Reshaping a helical minibinder against a RiboL-PSP-HEPN protein

The starting design is a 71-residue minibinder with three helices, modelled against a RiboL-PSP-HEPN domain-containing protein from Gammaproteobacteria. All structures and outcomes here are computed predictions, and none has been measured.

Target sequence: MTDYIKLVEKLDSDLESIGKLLLHNQRNSALENAYVRTFFSTVEGFMYAFRQEAIASKDFEKIFDLAEQAKLKERQFDKLRQVIKKESNHLRFKESVKFSCKCLAKARGVEPKDLGFIGVGWDNFLAANDIRDQLTHPKLIEDLTLDVQTFEKIIKAKVWFKEQVLQQLVV

Starting binder: MKKKEISMWLEYRIEEVEEEEERVKKKARSYERRMARGSKNGNDHFYLLDVFVLRFIFSFDALLLLMLRLN

A model of the two together, with the target as the first chain:
Amino acid sequence: MTDYIKLVEKLDSDLESIGKLLLHNQRNSALENAYVRTFFSTVEGFMYAFRQEAIASKDFEKIFDLAEQAKLKERQFDKLRQVIKKESNHLRFKESVKFSCKCLAKARGVEPKDLGFIGVGWDNFLAANDIRDQLTHPKLIEDLTLDVQTFEKIIKAKVWFKEQVLQQLVV
Amino acid sequence: MKKKEISMWLEYRIEEVEEEEERVKKKARSYERRMARGSKNGNDHFYLLDVFVLRFIFSFDALLLLMLRLN
Repeated sequence: MTDYIKLVEKLDSDLESIGKLLLHNQRNSALENAYVRTFFSTVEGFMYAFRQEAIASKDFEKIFDLAEQAKLKERQFDKLRQVIKKESNHLRFKESVKFSCKCLAKARGVEPKDLGFIGVGWDNFLAANDIRDQLTHPKLIEDLTLDVQTFEKIIKAKVWFKEQVLQQLVV
Repeated sequence: MKKKEISMWLEYRIEEVEEEEERVKKKARSYERRMARGSKNGNDHFYLLDVFVLRFIFSFDALLLLMLRLN
């Protein structure tokens, strides 16, 4: 089993474990915060796995132009010289999710436009990730507080991602 | 009484989710064994990654939403 498969297995297993604790216990702020952080770490892990799958695809060099190949490998691209540079170019969350999903779709013959990245669901997903950022870089005690409506937004963002993006990619 | 009924429903739903996750996990292990032996099924376009994507898809999000509304 490849290293990126082991990565996503571990992340999803950890998320499942936290979710089960949430189901079996009274509301617990520490568990809710851990769930939010682990959820978005799991998303990022799957985005990495999707890029590795695209790189490993049969016709990688035919499917993706050099700029796309560089971005999949997280490398800088020199447009003038048309070369992939050794220097890194790490994707921010928004671009990482959208680009990685579209590249996997392209590698699998799924139309990238059919993914649900246009619309309010995508905006809500990004807003949910901003909540994770707030939990990770808190400045006030209020930044660590998740009310019921806020945690519900996280779960609804997960449901949207599963239904409108991931289901289209799994053949 | 009402709390007891809700608790029984949650346990039943959690069991359903866990059973589905075990089915997906079994498929992943079977797929890994076939790949290790060099599967001879030329038309089998099974992606090992998708087993774990499916497990993520079939999580208990509906139960978590219900739990939030009961609190």

The binder lies across a mostly helical surface. Its second helix sets Leu49, Val53 and Phe56 against a hydrophobic patch around target Phe46, while its third reaches target Leu23, Tyr35, Phe151 and Ile155. Binder Asp50, Arg55 and Asp61 add salt bridges, and the first helix makes little contact. Each variant is compared with the parent sequence, the best design up to that point. Replacements always refer to the binder.

Variant 1. Phenylalanine 46, which has no steady contact, goes to glutamine, and leucine 64, resting on target Leu23, Tyr35 and Ile155, goes to isoleucine. Predicted binding is stronger, and this becomes the parent sequence. Gln46 brushes target Glu53 and Arg108, while Ile64 keeps only Tyr35. The binder shifts, letting its His45 hydrogen-bond to target Tyr4 and Glu53, which may matter more than either new side chain.

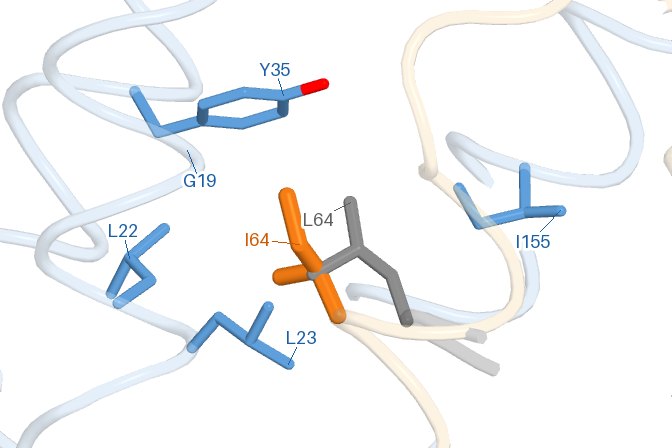
Leucine 64 to isoleucine near target Leu23, Tyr35 and Ile155, with the old side chain gray, the new one orange and the target blue. Dashes in these pictures mark polar contacts in a single prediction; a bond that most other predictions lack is treated as absent in the text.

Variant 2. The replacements are glutamate 20 to lysine and lysine 27 to leucine. The glutamate has no steady partner, and the lysine only grazes target Val171. Predicted binding weakens. Neither new residue engages the target, and binder His45 loses its bond to target Tyr4. Local contacts do not explain the result.

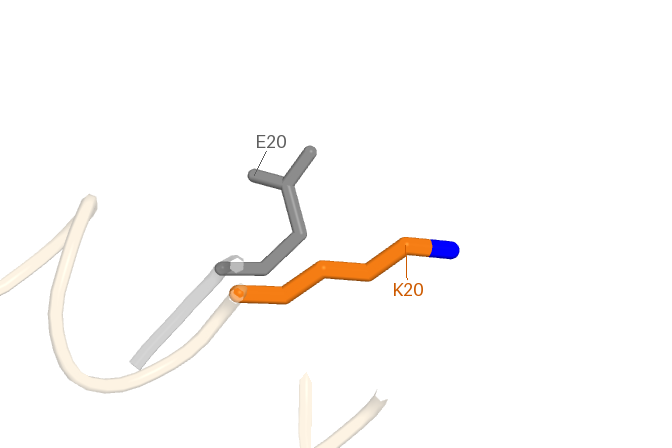
Glutamate 20 to lysine, with the old binder overlaid on the new pose and no target residue close enough to draw.

Variant 3. Leucine 10 goes to alanine, arginine 13 to leucine and leucine 68 to phenylalanine. The original residues respectively graze target Ile155, lie on Val159 near Lys162, and rest on Phe151. Binding is predicted to be weaker, and the model cannot place the binder reliably. The larger ring at 68 might crowd its site, but any of the three could be responsible.

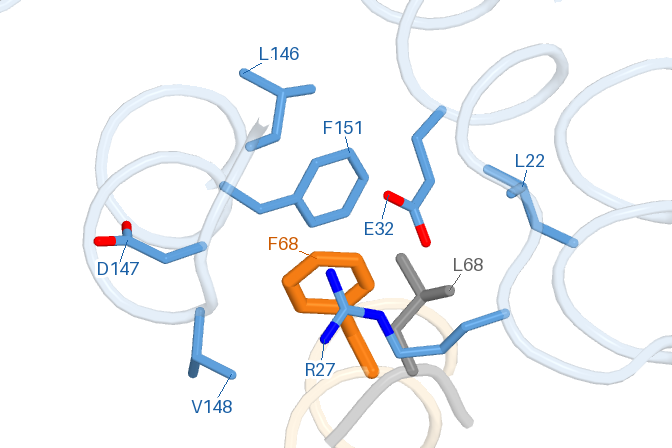
Leucine 68 to phenylalanine near target Leu22, Val148 and Phe151.

Variant 4. Aspartate 61, which hydrogen-bonds to target Tyr35 and pairs with Lys158, goes to glutamate. Asparagine 71, free of steady contacts, goes to serine. Predicted binding is essentially unchanged, so the parent sequence stays. Glu61 trades those polar links for contact with target Leu23, and Ser71 skims Val148. New packing by binder Phe60 on target Ile155 and Lys158 may compensate.

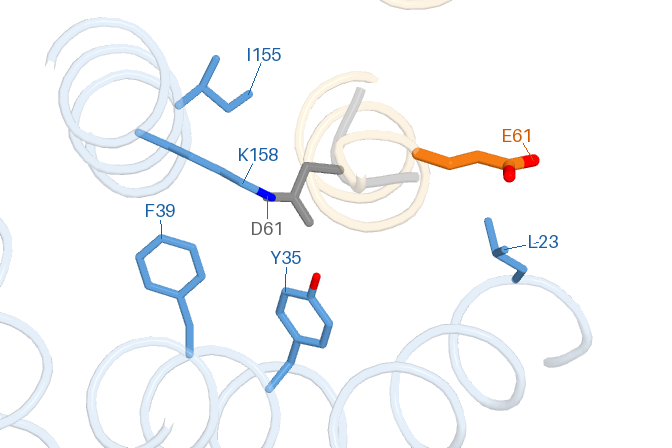
Aspartate 61 to glutamate beside target Leu23, Tyr35 and Lys158.

Variant 5. This variant takes glutamate 21 to lysine, lysine 25 to arginine and methionine 67 to lysine. Only the methionine has a steady contact, with target Leu23. The prediction is stronger binding, and all three are carried forward. Lys21 lies against target Glu16, Arg25 pairs with Glu9, and Lys67 covers Leu22 and Leu23 while bonding to the backbone of Asn25. A shift also brings binder Glu11 and Ile14 onto target His24. Positive charge plausibly suits the target's acidic stretch, though the credit is shared.

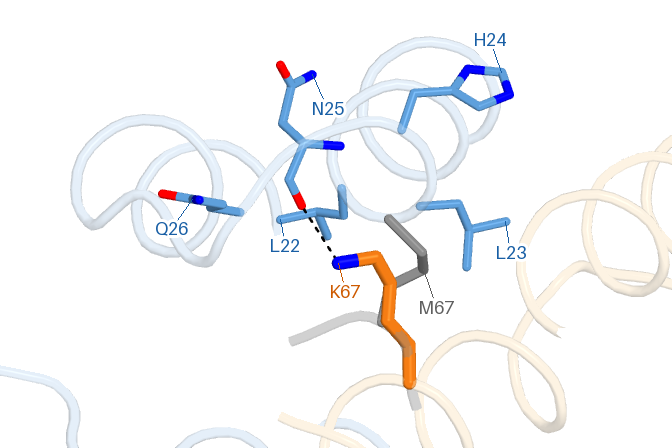
Methionine 67 to lysine beside target residues Leu22 through Gln26.

Variant 6. Valine 53 goes to serine and leucine 68 to arginine. The valine nestles among target Phe46, Phe50, Leu166 and Val170, and the leucine meets Val148, Phe151 and Glu152. Predicted binding is much weaker, with no dependable pose. Both replacements put polar groups on largely hydrophobic surfaces, a likely cause.

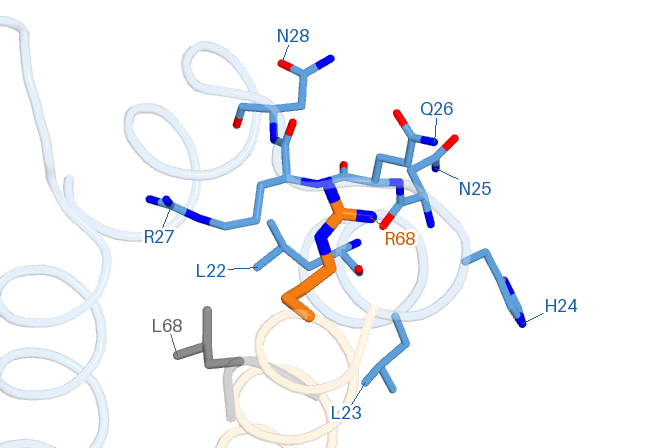
Leucine 68 to arginine, overlaid on the earlier pose, near target residues Leu22 through Asn28.

Variant 7. Leucine 48, on target Met1 and Ile5, goes to tyrosine, and leucine 49, on target Ile5, Phe50 and Glu53, goes to glutamate. Predicted binding falls sharply, and the binder's placement is uncertain. Glu49 would bring a negative charge into a greasy site beside target Glu53. That seems costly, although the bulkier Tyr48 may contribute.

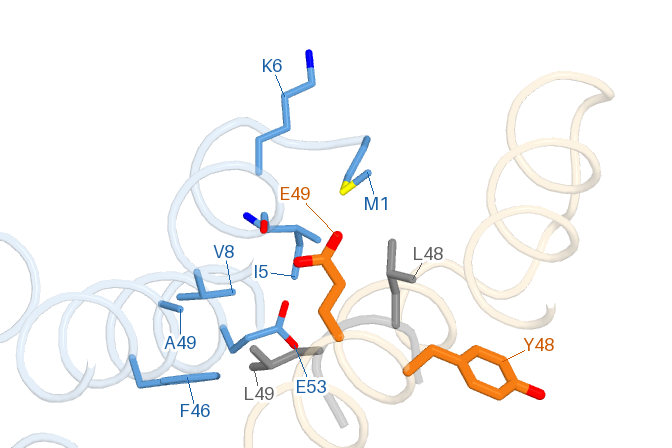
Leucine 49 to glutamate and leucine 48 to tyrosine, overlaid on the earlier pose, near target Ile5, Phe46 and Glu53.

Variant 8. Leucine 49 goes to phenylalanine, arginine 55 to histidine and leucine 68 to arginine. The leucines occupy the sites just described, and Arg55 forms salt bridges with target Asp12 and Glu16. Weaker binding is predicted. Phe49 adds target Phe46 and Ala49 to its neighbours, while His55 finds no steady partner. Arg68 leaves target Phe151 for the backbone of Leu23 and Asn25. The binder shifts and loses its hold on target His24, which may account for the decline.

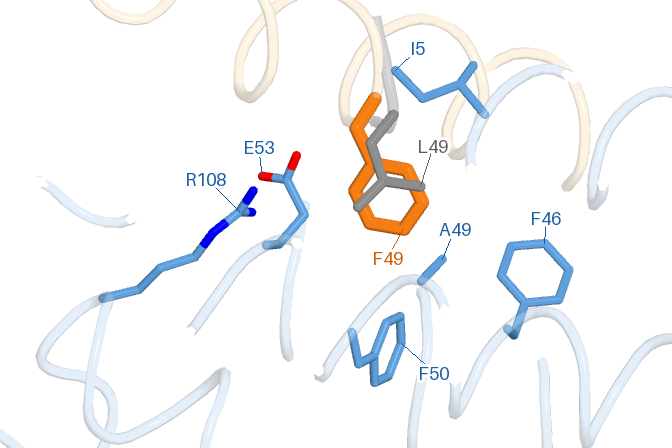
Leucine 49 to phenylalanine among target Ile5, Phe46, Phe50 and Glu53.

Variant 9. Glutamate 18, paired with target Lys20, goes to aspartate. Leucine 68, on target Phe151, goes to arginine, and the unengaged asparagine 71 to aspartate. Predicted binding is weaker than for the parent sequence. Neither aspartate makes steady contact, and Arg68 moves to target Leu23 and Gln26. The hold on target His24 is lost again, casting suspicion on the replacement shared with variant 8.

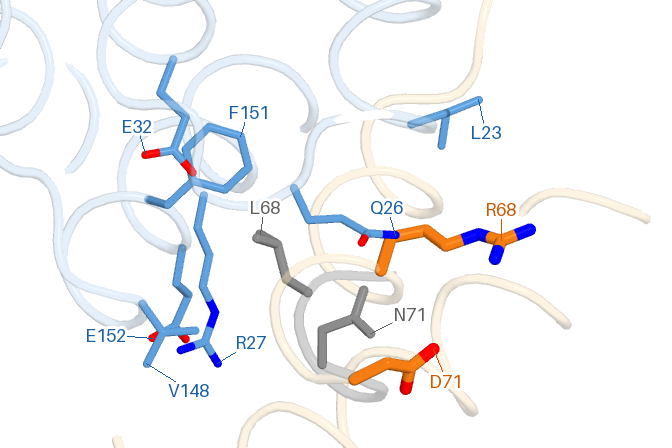
Leucine 68 to arginine and asparagine 71 to aspartate near target Leu23, Gln26 and Phe151.

Variant 10. The replacements are arginine 25 to tryptophan, arginine 55 to lysine and phenylalanine 56 to tryptophan. The arginines pair with the target's acidic stretch, and Phe56 sits among target Phe39, Thr42, Phe46 and Leu166. Binding is predicted to be far weaker, and no trustworthy pose emerges. Tryptophan may be too large for the pocket, but the altered charge pairs could also matter.

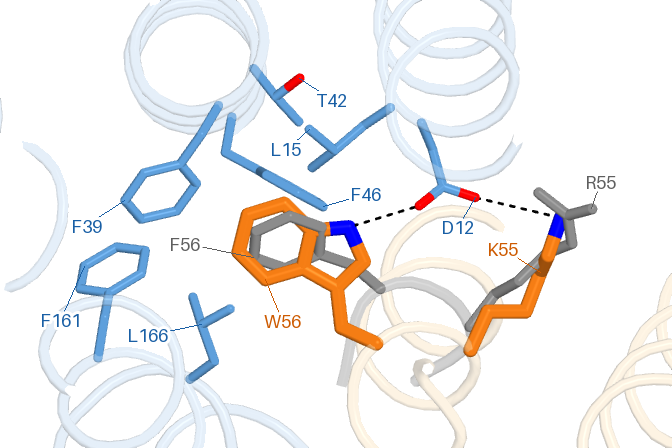
Phenylalanine 56 to tryptophan and arginine 55 to lysine near target Asp12, Phe39, Phe46 and Leu166.

Variant 11. Glutamate 18 goes to aspartate, leucine 49 to phenylalanine and arginine 55 to histidine. Their partners in the parent sequence include target Lys20, Phe50 and Asp12, respectively. Predicted binding strengthens, making this the parent sequence. Asp18 keeps the salt bridge, Phe49 extends to target Tyr4 and Ala49, and His55 hydrogen-bonds to Asp12. Fuller packing at 49 may help. All three replacements previously accompanied Arg68, which strengthens the case against that arginine.

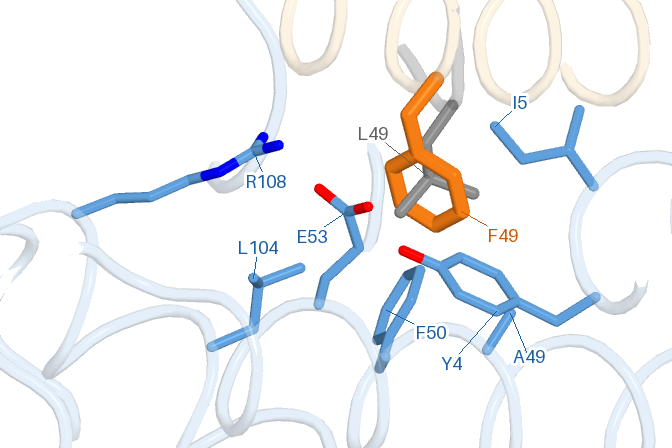
Leucine 49 to phenylalanine beside target Tyr4, Ile5, Ala49 and Phe50.

Variant 12. Leucine 10, just reaching target Leu23, goes to methionine, and glutamine 46, against target Arg108, goes to proline. The model predicts weaker binding. Met10 settles on target Leu23, but Pro46 hardly reaches Arg108, and neighbouring binder His45 loses its bonds to target Tyr4 and Glu53. Proline lacks a backbone amide hydrogen and may disturb the second helix.

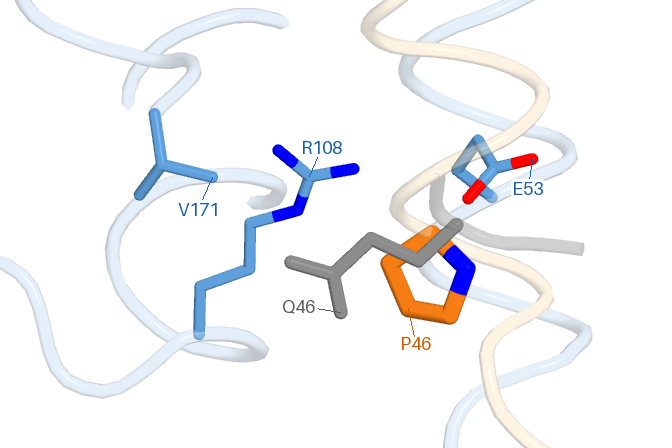
Glutamine 46 to proline near target Glu53, Arg108 and Val171.

Variant 13. Aspartate 50 goes to serine, aspartate 61 to leucine and leucine 68 to glutamine. Asp50 pairs with target Arg108, Asp61 with Lys158 and Lys162, and Leu68 rests on Phe151 and Glu152. Predicted binding is much weaker. Ser50 grazes target Val170, Leu61 packs around Tyr35 and Ile155, and Gln68 retains Phe151 while bonding to target Glu32. The aspartates' salt bridges are gone, and the added packing apparently cannot make up for the combined changes.

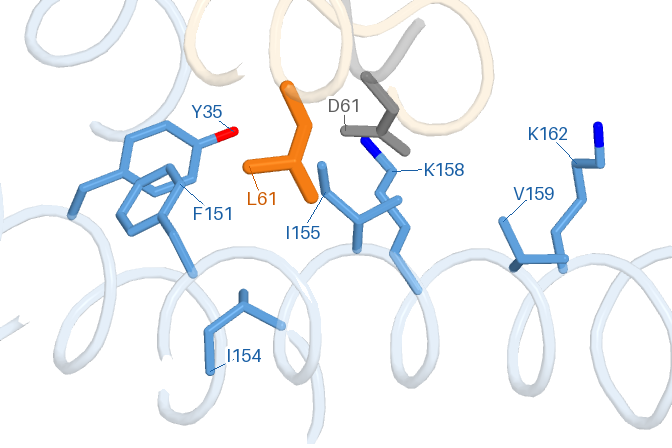
Aspartate 61 to leucine among target Tyr35, Ile155, Lys158 and Lys162.

Variant 14. Aspartate 50, paired with target Arg108 and touching Val170, goes to alanine. Phenylalanine 52, on target Met1, Ile5 and Glu9, goes to valine. Predicted binding is stronger, and both replacements join the parent sequence. Ala50 skims target Val170 and Val171, while Val52 keeps Ile5 and Glu9. Smaller side chains may let the helix seat better, since binder Phe49 now reaches target Phe46. The Arg108 salt bridge looks dispensable, which points toward positions 61 and 68 in variant 13.

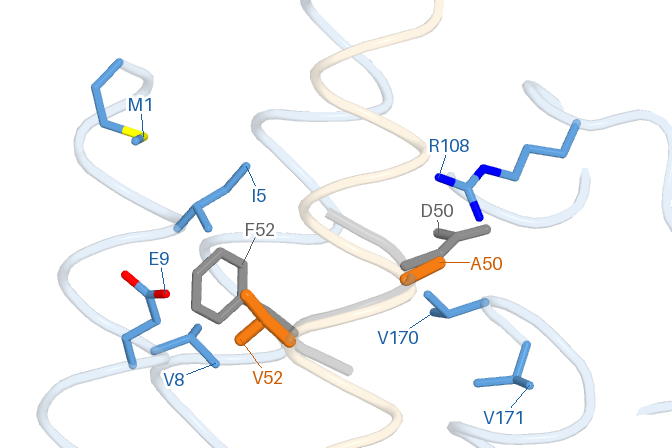
Phenylalanine 52 to valine and aspartate 50 to alanine near target Ile5, Glu9, Arg108 and Val170.

Variant 15. Glutamate 11, hydrogen-bonded to target His24, goes to asparagine, and isoleucine 64, on target Leu23, Tyr35 and Ile155, goes to methionine. Predicted binding holds about level, and the parent sequence is kept. Met64 also reaches target Gly19, Leu22 and Phe151, but Asn11 loses the hydrogen bond. The gain and loss may cancel.

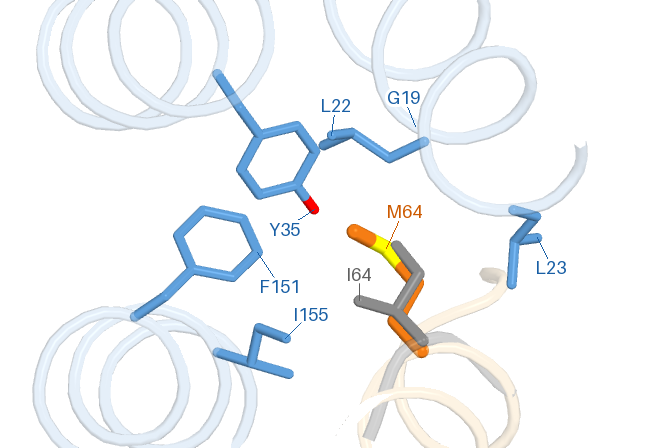
Isoleucine 64 to methionine among target Leu22, Leu23, Tyr35 and Phe151.

Variant 16. Serine 30, which has no steady partner, goes to glutamate. Valine 53, in the patch around target Phe46, goes to serine, and leucine 68, on target Phe151 and Glu152, to arginine. Predicted binding weakens greatly. Glu30 stays unengaged, Ser53 retains only target Val170, and Arg68 turns toward the backbone around Leu23 as the binder shifts away from His24. As in variant 6, lost hydrophobic packing is the likely cost.

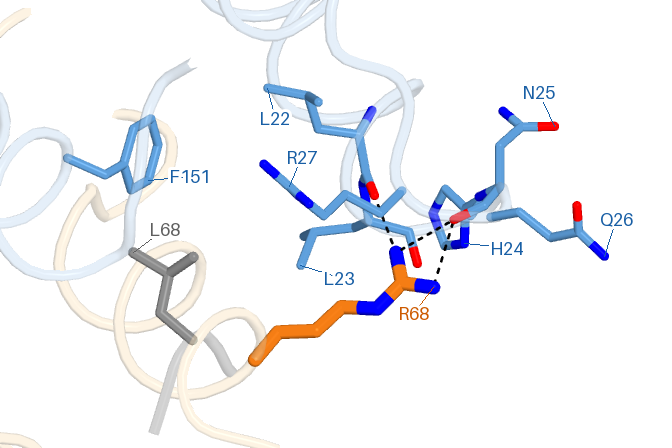
Leucine 68 to arginine near target Leu22, Leu23, Asn25 and Phe151.

The best design overall is variant 14, which includes the replacements from variants 1, 5 and 11. Its modelled interface is confident, and its predicted binding is far stronger than the starting design's.

Final binder: MKKKEISMWLEYRIEEVDEEKERVRKKARSYERRMARGSKNGNDHQYLFAVVVLHFIFSFDALILLKLRLN

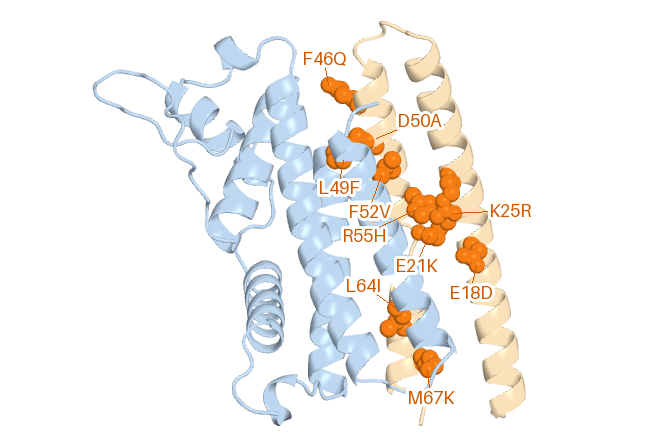
The final complex, with the target pale blue, the binder pale orange and side chains that differ from the start as orange spheres.

Against this target, the predictions favor a hydrophobic core on the binder's second helix, with Phe49, Val53 and Phe56 surrounding target Phe46 and small residues at 50 and 52. On the third helix they favor isoleucine or methionine at 64, leucine at 68 against target Phe151, and an acidic residue at 61, where aspartate pairs with target Lys158 and Lys162. Around the edge, binder Lys21, Arg25 and His55 suit target Asp12 and Glu16, while binder Lys67 bonds to the backbone near target Leu23.

The predictions disfavor variants carrying arginine at 68, serine at 53, glutamate at 49, tryptophan at 56 or proline at 46. Each came with other replacements, so the individual blame remains an inference.